# Mutating a nanobody against a Bacillaceae acetyltransferase family protein

Target, an acetyltransferase family protein from Bacillaceae: MLTDSFVSKDVRLDTWIRNLSNAYEHHILGLVSTTLIMHGGKLIGFYAARVGNLEVEEDEKKQLKGEAYIPSVEILYFVMHKDYEGQGIGSMTMMDLIADLIEANAYMAIRYLFCWSVDVPKTLHFYRNRGFDMMDTQQDGLRLMRFAIPDTRDIQLISEYNDDLLI

Starting nanobody, numbered sequentially along its chain: EVQLVESGGGLVQPGGSLRLSCAASGFTFSRFAIAWFRQAPGKEREFVAESFPAGEKNYGASVVGRFTMSRDDSKNTVYLQMNSLRAEDTAVYYCAALYYQFGEVALDYWGQGTLVTVSS

A model of the two together, with the target as the first chain:
């Protein structure tokens, strides 16, 4: 499924393939986690995410006792092949990512899933329809969109250490 | 107040070299891919090279092996080293900042261009 162009810098590739190549290389470098969406042996989409810090909003500063940044996950790529758009696959993929983050939140703090979206209605609608909040924050023609990860965590317990390790 | 300013263009003989610079300001440099495009008179604008944030680079088929792109995030600047120049490399070279969303360019900012002339 992955082609020679995935590891090639051949510039005859369209923007879709250049984006995929970048996500793949960043995954190999340990800078993002890239997930491929497959159907019938064909690559039909991909997404990439990384650990990121989100600046605390003004209305959150008091609640968070002056923390400057919130541990979160950033979506850098979320791409569906256009022949497979409009079939609910993007929604199912996003729900799977959120479910993975809820589970990961038991082991490392993840308060938000977020992205920087171009600030146009059609694009914002994509994220709003999938449960993201449109924030007032704008930078560089981009709007902050975030999804609050449900907080169902309990403190983890480890109870299998033997008495020889205790002092 | 986004600005991209190209420099380093000029007249050079075939087989020669030039180094172009693109200085960026007014946006979060590390959030954008930076690309070079060129346009020769009477021709369509052509993709030359691209540097994604964190270093992945792509080159146009007509320049691969001859041009090398580098990126200095501390100076908000990219460079295009052009070697083994040919007459067909004569064009106005444009720097662009590209933001991709859903696999396509969703937002772009462009410089004014710098002329490169390759002539004996």
């Amino acid at each position: 499924m992955l082609t020679d162009s995935f590891v090639s810098k051949d510039v005859r590739l369209d923007t879709w393939i250049r984006n995929l190549s970048n996500a793949y290389e960043h995954h190999i470098l340990g800078l993002v986690s890239t997930t491929l969406i497959m159907h019938g042996g064909k690559l039909i989409g991909f997404y990439a995410a990384r650990v990121g810090n989100l600046e605390v909003e003004e209305d959150e500063k008091k609640q968070l006792k002056g923390e400057a940044y919130i541990p979160s996950v950033e979506i850098l790529y979320f791409v569906m092949h256009k022949d497979y758009e409009g079939q609910g696959i993007g929604s199912m993929t996003m729900m799977d990512l959120i479910a993975d983050l809820i589970e990961a939140n038991a082991y490392m703090a993840i308060r938000y899933l977020f992205c920087w979206s171009v600030d146009v209605p059609k694009t914002l609608h994509f994220y709003r329809n999938r449960g993201f909040d449109m924030m007032d924050t704008q930078q560089d023609g981009l709007r902050l969109m975030r999804f609050a990860i449900p907080d169902t965590r309990d403190i983890q317990l480890i109870s299998e250490y033997n008495d020889d390790l205790l002092i | 107040e986004v600005q991209l300013v190209e420099s380093g263009g000029g007249l050079v003989q075939p087989g020669g070299s030039l180094r172009l610079s693109c200085a960026a300001s007014g946006f979060t440099f590390s959030r954008f891919a930076i690309a070079w495009f060129r346009q020769a008179p009477g021709k369509e604008r052509e993709f030359v090279a691209e540097s994604f944030p964190a270093g992945e680079k792509n080159y146009g088929a007509s320049v691969v092996g001859r041009f090398t792109m580098s990126r200095d995030d501390s100076k908000n600047t990219v460079y295009l080293q052009m070697n083994s120049l040919r007459a067909e490399d004569t064009a106005v070279y444009y720097c662009a900042a590209l933001y991709y969303q859903f696999g396509e360019v969703a937002l772009d900012y462009w410089g004014q261009g710098t002329l490169v002339t390759v002539s004996s």

Every structure and outcome described here was computed, and none was measured.

## Variant 1: Tyr99→Phe and Ala106→Glu

Tyr99→Phe and Ala106→Glu, both in the binder's CDR3, were together predicted to weaken binding. Tyr99 had hydrogen-bonded to the backbone of target Trp116 and rested against target Trp116 and Leu142, while Ala106 lay against target Val118. The mutations removed a hydroxyl and added a charge, but the variant could not be placed reliably on the target, so no new contacts explained the loss. The starting design remained the template, the best design so far and the basis for the next variant.

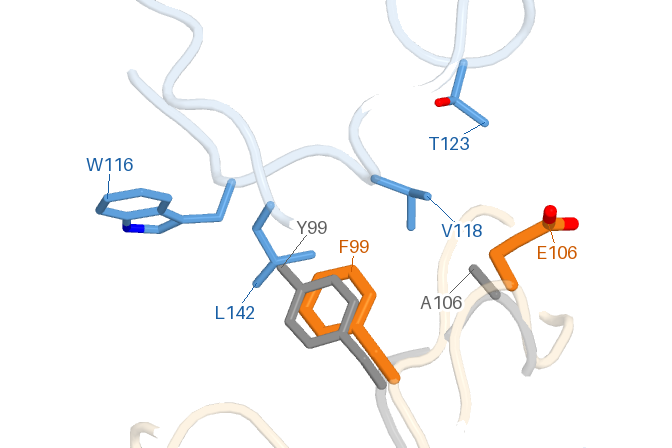
Tyr99→Phe and Ala106→Glu, with old side chains in gray, new ones in orange, and target Trp116, Val118, Thr123 and Leu142 in blue. Only one of the repeated predictions is pictured each time, with dashes for its possible hydrogen bonds; the text follows the consensus of the predictions, so the two can differ.

## Variant 2: Phe52→Thr

With Phe52→Thr in CDR2, predicted engagement with the target faded sharply. The ring had lain against Arg18 and Asn22 on a target helix. No dependable model of the new complex emerged, but a small, branched threonine probably could not cover the same surface. The template kept Phe52.

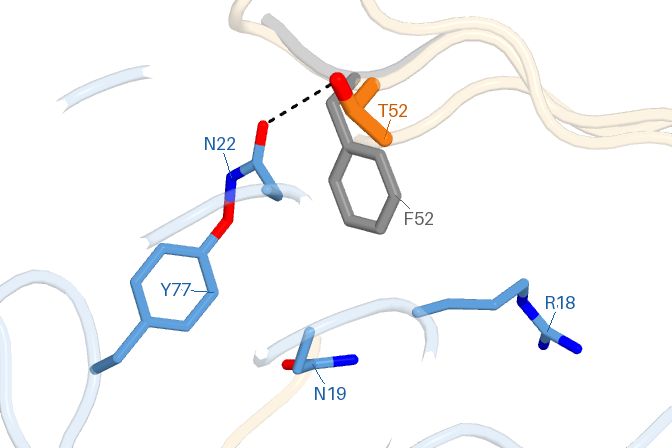
Phe52→Thr with target Arg18, Asn19, Asn22 and Tyr77.

## Variant 3: Gly26→Leu

When Gly26→Leu was introduced into CDR1, modelled binding improved. Glycine had only grazed Asp140 in a target loop, whereas leucine packed against it. The nanobody shifted, bringing its Val2 onto the same aspartate. Binder Phe27 moved its packing to target Gln139 and gained a backbone hydrogen bond to target Asp140, while binder Arg31 lost its bonds to both residues. A closer enclosure of the loop plausibly outweighed those losses. This variant became the template.

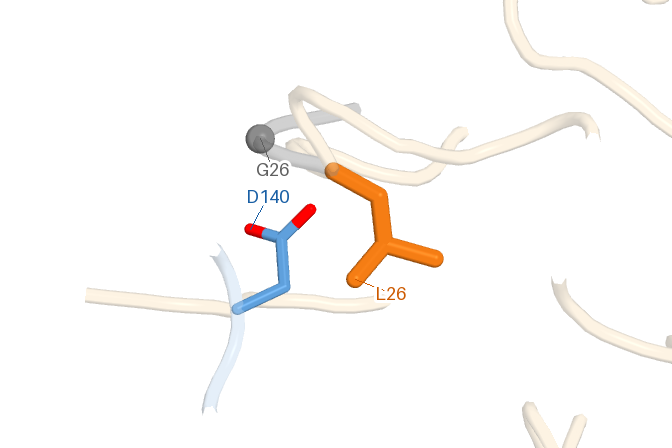
Gly26→Leu with target Asp140.

## Variant 4: Gly103→Pro

For Gly103→Pro in CDR3, the prediction was greatly reduced binding. Glycine had lightly touched target Thr15, Trp16, Asn19 and Val79, and proline only brushed target Arg12 and Thr15. As the binder moved, its Tyr100 lost packing with target Asn19, and its Phe102 with target Thr123. Proline restricts the backbone and lacks an amide hydrogen, so it may have distorted the loop that positioned both rings. Gly103 was retained.

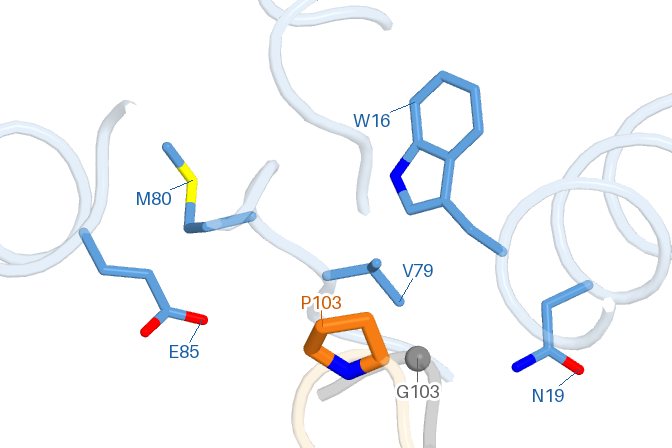
Gly103→Pro with target Trp16, Asn19, Val79, Met80 and Glu85.

## Variant 5: Arg31→Pro and Tyr99→Trp

The computed effect of Arg31→Pro with Tyr99→Trp was strongly unfavorable. In the template, Arg31 of CDR1 formed a salt bridge with target Glu74 and leaned on target Trp116, despite the nearby positive charge of target Arg50. Proline made no lasting contact. The new tryptophan still met target Trp116 and Leu142, but lacked the tyrosine's backbone hydrogen bond and its contact with target Val118. Either mutation could have been responsible, and neither was kept.

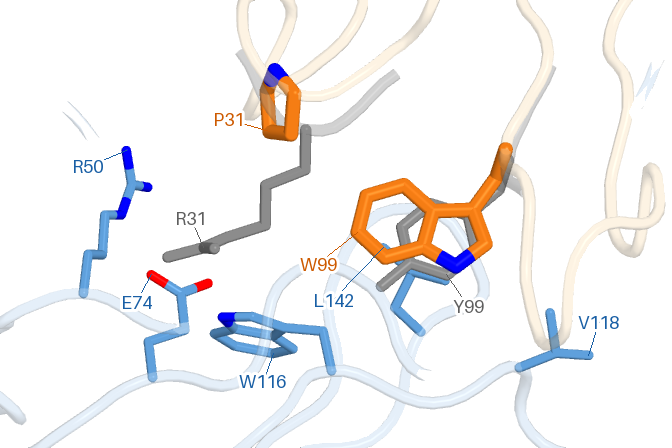
Arg31→Pro and Tyr99→Trp with target Arg50, Glu74, Trp116, Val118 and Leu142.

## Variant 6: Leu26→Tyr and Arg31→Met

Leu26→Tyr combined with Arg31→Met was predicted to weaken binding. Tyrosine scarcely reached target Asp140, which also lost its contact with binder Val2 and its hydrogen bond to the backbone of binder Phe27. Methionine settled against target Trp116, Gln139 and Leu142 but could not replace the salt bridge to target Glu74. The added packing apparently did not repay these losses, and the template stood.

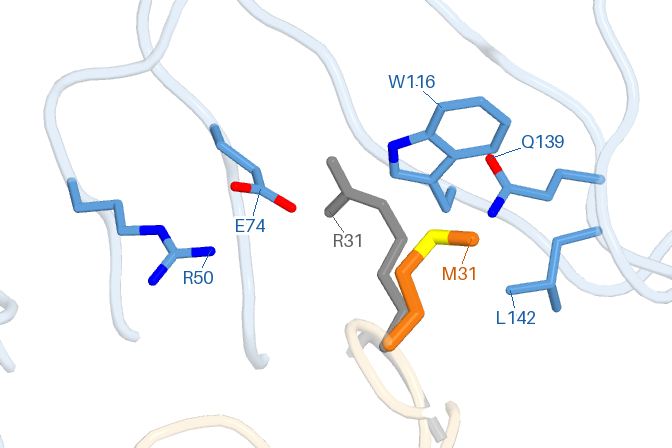
Arg31→Met with target Arg50, Glu74, Trp116, Gln139 and Leu142.

## Variant 7: Glu56→Phe and Leu98→Glu

With Glu56→Phe in CDR2 and Leu98→Glu in CDR3, predicted engagement intensified. Glu56 had hydrogen-bonded to target Ser21 and touched target Asn22; phenylalanine instead packed against the serine. Leu98 had lacked a stable partner, whereas glutamate formed a salt bridge with target Arg12.

The binder repositioned so that its Phe47 and Glu50 also met that arginine, and the backbone of its Ala54 switched hydrogen-bonding partners from target His26 to Asn22. Recruiting the arginine and covering the helix with a ring may both have helped. The pair entered the template.

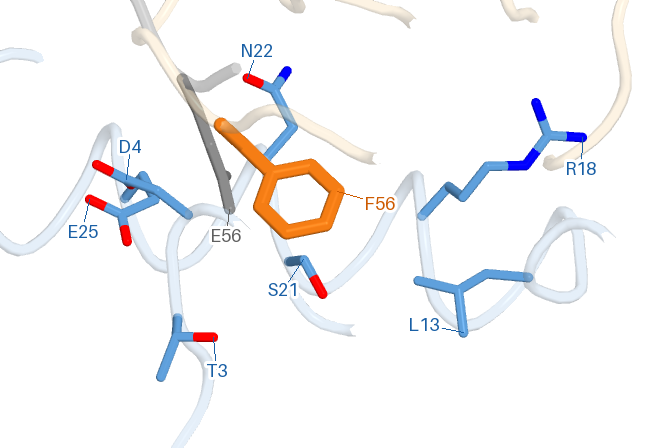
Glu56→Phe with target residues including Leu13, Arg18, Ser21, Asn22 and Glu25.

## Variant 8: Asn58→His and Ala106→Glu

Once Asn58→His and Ala106→Glu were introduced, modelled binding improved. In CDR2, histidine preserved the asparagine's packing against target Leu13 and added a hydrogen bond to that residue's backbone. Glu106 kept the alanine's contact with target Val118 and reached farther, touching target Thr123 and pairing with target Lys122.

Elsewhere, binder Phe102 gained target Phe78 and the backbone of binder Gly103 bonded to target Asn19, although binder Tyr100 lost some packing. Each mutation added a polar interaction while preserving an existing contact, so neither could take sole credit. Both were carried forward.

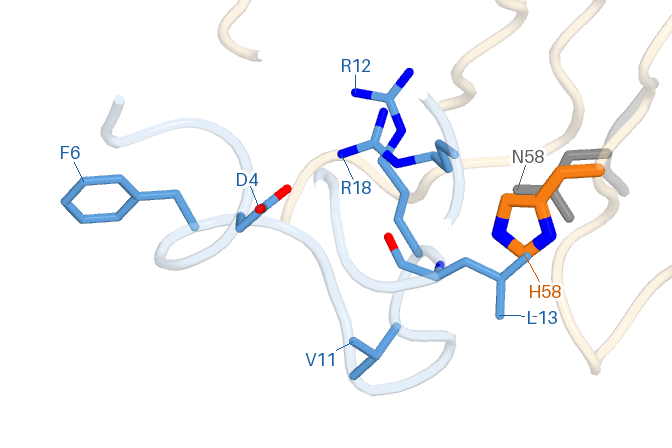
Asn58→His with target Asp4, Phe6, Val11, Arg12, Leu13 and Arg18.

## Variant 9: Phe56→Gly

The prediction for Phe56→Gly was reduced binding. The ring had by now been resting on target Arg18 and Ser21, and glycine offered only a backbone hydrogen bond to target Glu25. In the shifted complex, binder Phe52 left target Arg18 for Leu13 and Trp16, and binder Glu50 lost its salt bridge to that arginine. This suggested that Phe56 helped hold CDR2 in register on the helix. It stayed in the template.

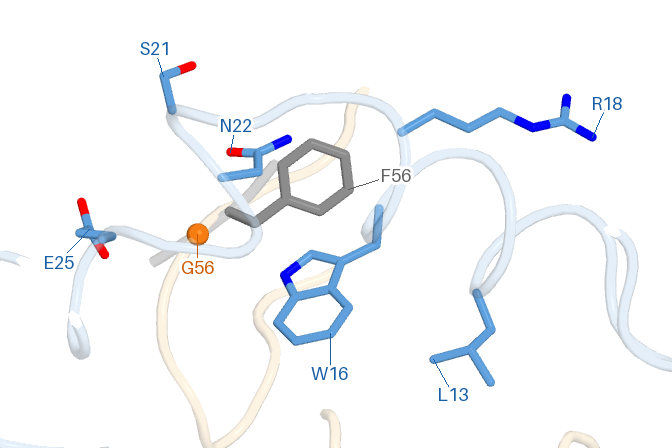
Phe56→Gly with target Leu13, Trp16, Arg18, Ser21, Asn22 and Glu25.

## Variant 10: Tyr99→Phe

The computed effect of Tyr99→Phe alone was essentially neutral. Phenylalanine gave up the hydrogen bond to the backbone of target Trp116 but maintained the packing against target Val118 and Leu142. The hydroxyl therefore seemed dispensable here, though the template kept tyrosine. Both mutations of variant 1 had now been tolerated in other settings, so that earlier loss may have depended on their combination or on the starting background.

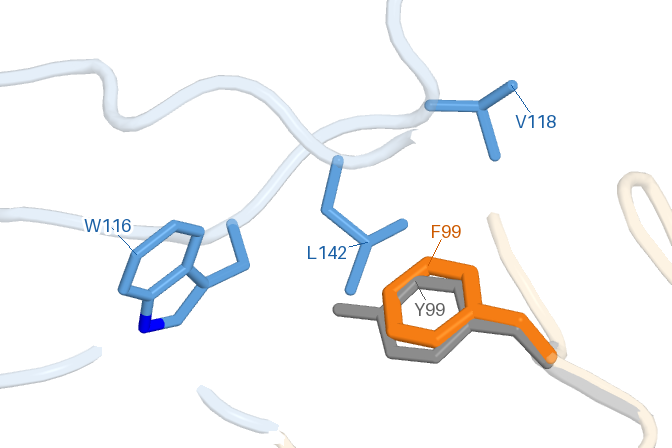
Tyr99→Phe with target Trp116, Val118 and Leu142.

## Variant 11: Phe56→Ser and Glu98→Val

With Phe56→Ser and Glu98→Val, expected engagement fell steeply. Serine exchanged the ring's packing on target Arg18 and Ser21 for a hydrogen bond to target Glu25. Valine found no steady partner, and target Arg12 lost its contacts with binder positions 47, 50 and 98 together. This fitted a role for Glu98 in organizing that cluster, although its share of the loss was not isolated. The template was unchanged.

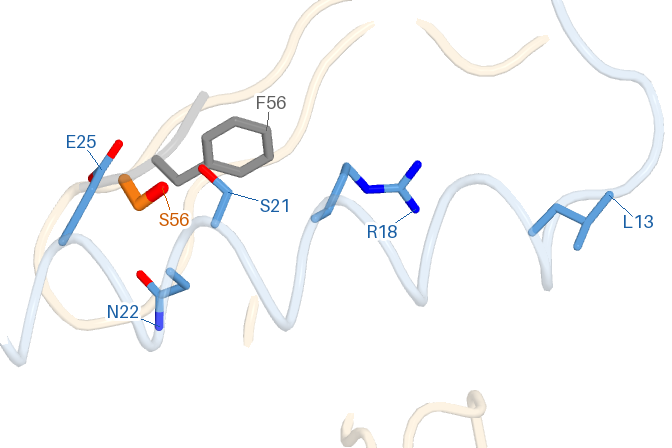
Phe56→Ser with target Leu13, Arg18, Ser21, Asn22 and Glu25.

## Variant 12: Phe27→Tyr and Arg31→Lys

When Phe27→Tyr and Arg31→Lys were introduced into CDR1, modelled binding stayed about the same. Tyrosine reproduced the packing against target Gln139 and the backbone hydrogen bond to target Asp140. Lysine, like arginine, paired with target Glu74 and lay against target Trp116, close to target Arg50. Conserving the ring and the positive charge appeared sufficient, but neither mutation was adopted.

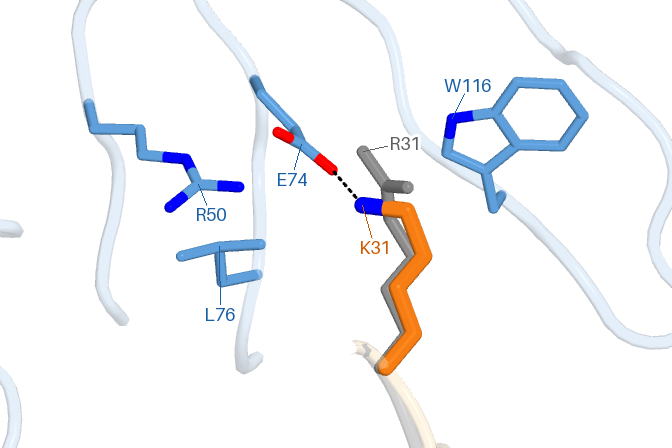
Arg31→Lys with target Arg50, Glu74, Leu76 and Trp116.

## Variant 13: Phe27→Leu and Glu106→Asp

For Phe27→Leu with Glu106→Asp, the prediction was weaker binding. Leucine retained the phenylalanine's contacts with target Gln139 and Asp140. Aspartate, one methylene shorter than glutamate, lost target Lys122 and Thr123 and only skimmed target Val118. Binder Phe102 also parted from target Phe78. The contacts pointed to insufficient reach at position 106, without excluding a cost at position 27. Both mutations were left behind.

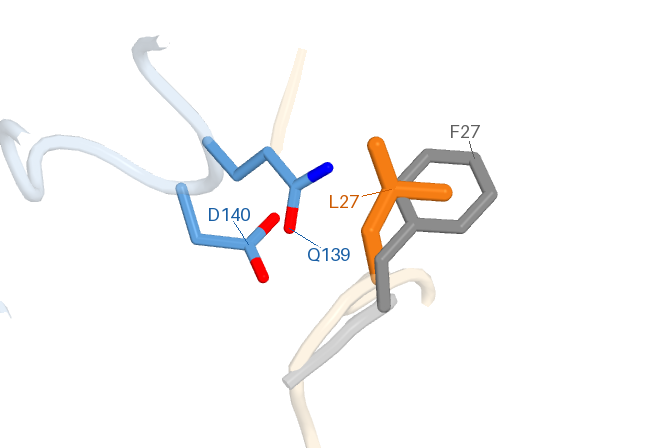
Phe27→Leu with target Gln139 and Asp140.

## Variant 14: Leu26→Gly and Phe27→Trp

The computed effect of Leu26→Gly with Phe27→Trp was highly unfavorable. The template residues had held Gln139 and Asp140 of the target loop, but the variant's placement was too uncertain to assign new contacts. Removing the leucine reversed an earlier gain and probably contributed, while the effect of the bulkier indole remained unknown. The template was retained.

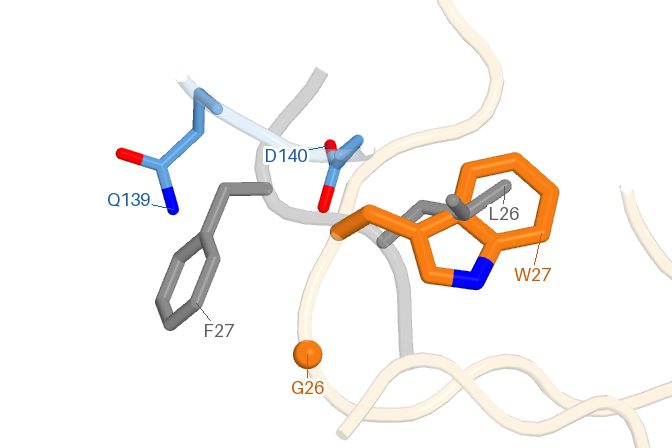
Leu26→Gly and Phe27→Trp, laid onto the template's pose, with target Gln139 and Asp140.

## Variant 15: Tyr100→Pro and Glu104→Asp

Tyr100→Pro and Glu104→Asp in CDR3 were predicted to weaken binding greatly. Proline traded the tyrosine's hydrogen bond to target Arg18 for packing against target Asn19 and Tyr77. Glu104 had hardly touched target Thr15, whereas aspartate paired with target Lys122 but approached the like charge of target Glu85. The binder shifted, and its Ala54 and Phe56 lost contacts along the target helix. Backbone restriction, repulsion or the disturbance of CDR2 may have outweighed the new interactions. Neither mutation was kept.

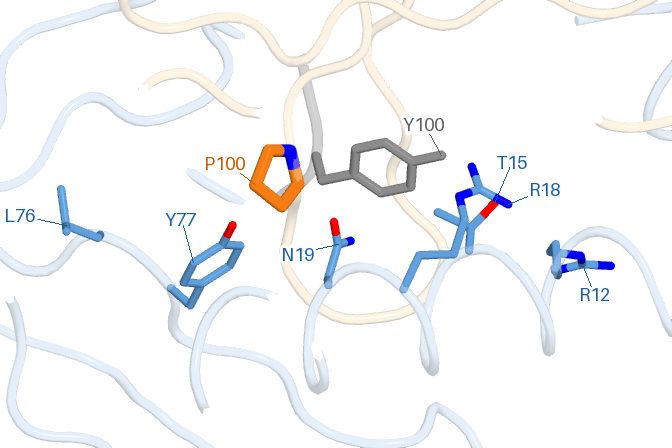
Tyr100→Pro with target Arg12, Thr15, Arg18, Asn19, Leu76 and Tyr77.

## The final design

Variant 8 was the best overall, carrying Gly26→Leu, Glu56→Phe, Asn58→His, Leu98→Glu and Ala106→Glu. It was predicted to bind far better than the starting nanobody, and its interface was modelled with confidence.

Final sequence: EVQLVESGGGLVQPGGSLRLSCAASLFTFSRFAIAWFRQAPGKEREFVAESFPAGFKHYGASVVGRFTMSRDDSKNTVYLQMNSLRAEDTAVYYCAAEYYQFGEVELDYWGQGTLVTVSS

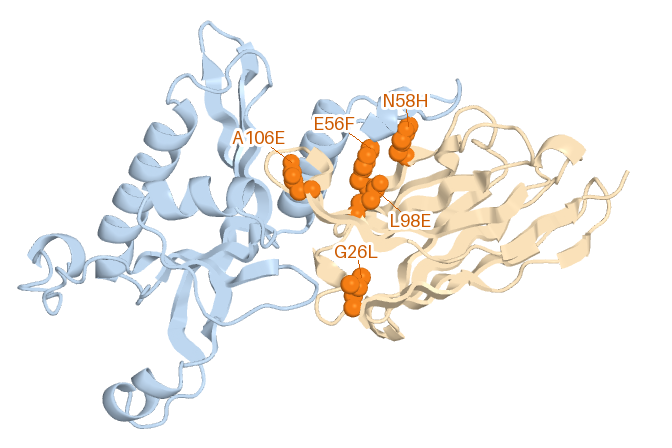
The final complex, with the target in pale blue, the binder in pale orange and the side chains that differ from the start as orange spheres.

## What this target wants from a binder

In CDR1, the predictions favored leucine at position 26 against target Asp140, and either phenylalanine or tyrosine at 27. Position 31 appeared best served by a long, positive side chain reaching target Glu74.

In CDR2, they favored phenylalanines at 52 and 56 over the target helix bearing Arg18, Ser21 and Asn22. Histidine at 58, bonded to target Leu13, belonged to a favorable pair of mutations.

In CDR3, the favored design placed glutamates at 98 and 106 opposite target Arg12 and Lys122, though neither was tested alone. Tyrosine or phenylalanine at 99 covered target Val118 and Leu142, and glycine suited 103. Binder Gln101 and Phe102 supplied further hydrogen bonds and aromatic packing but were never varied.

The predictions argued against small side chains at binder positions 26, 52 and 56, and against proline at 103. Paired mutations also cautioned against proline at 31 or 100, removing the charge at 31 or 98, and shortening the acid at 106.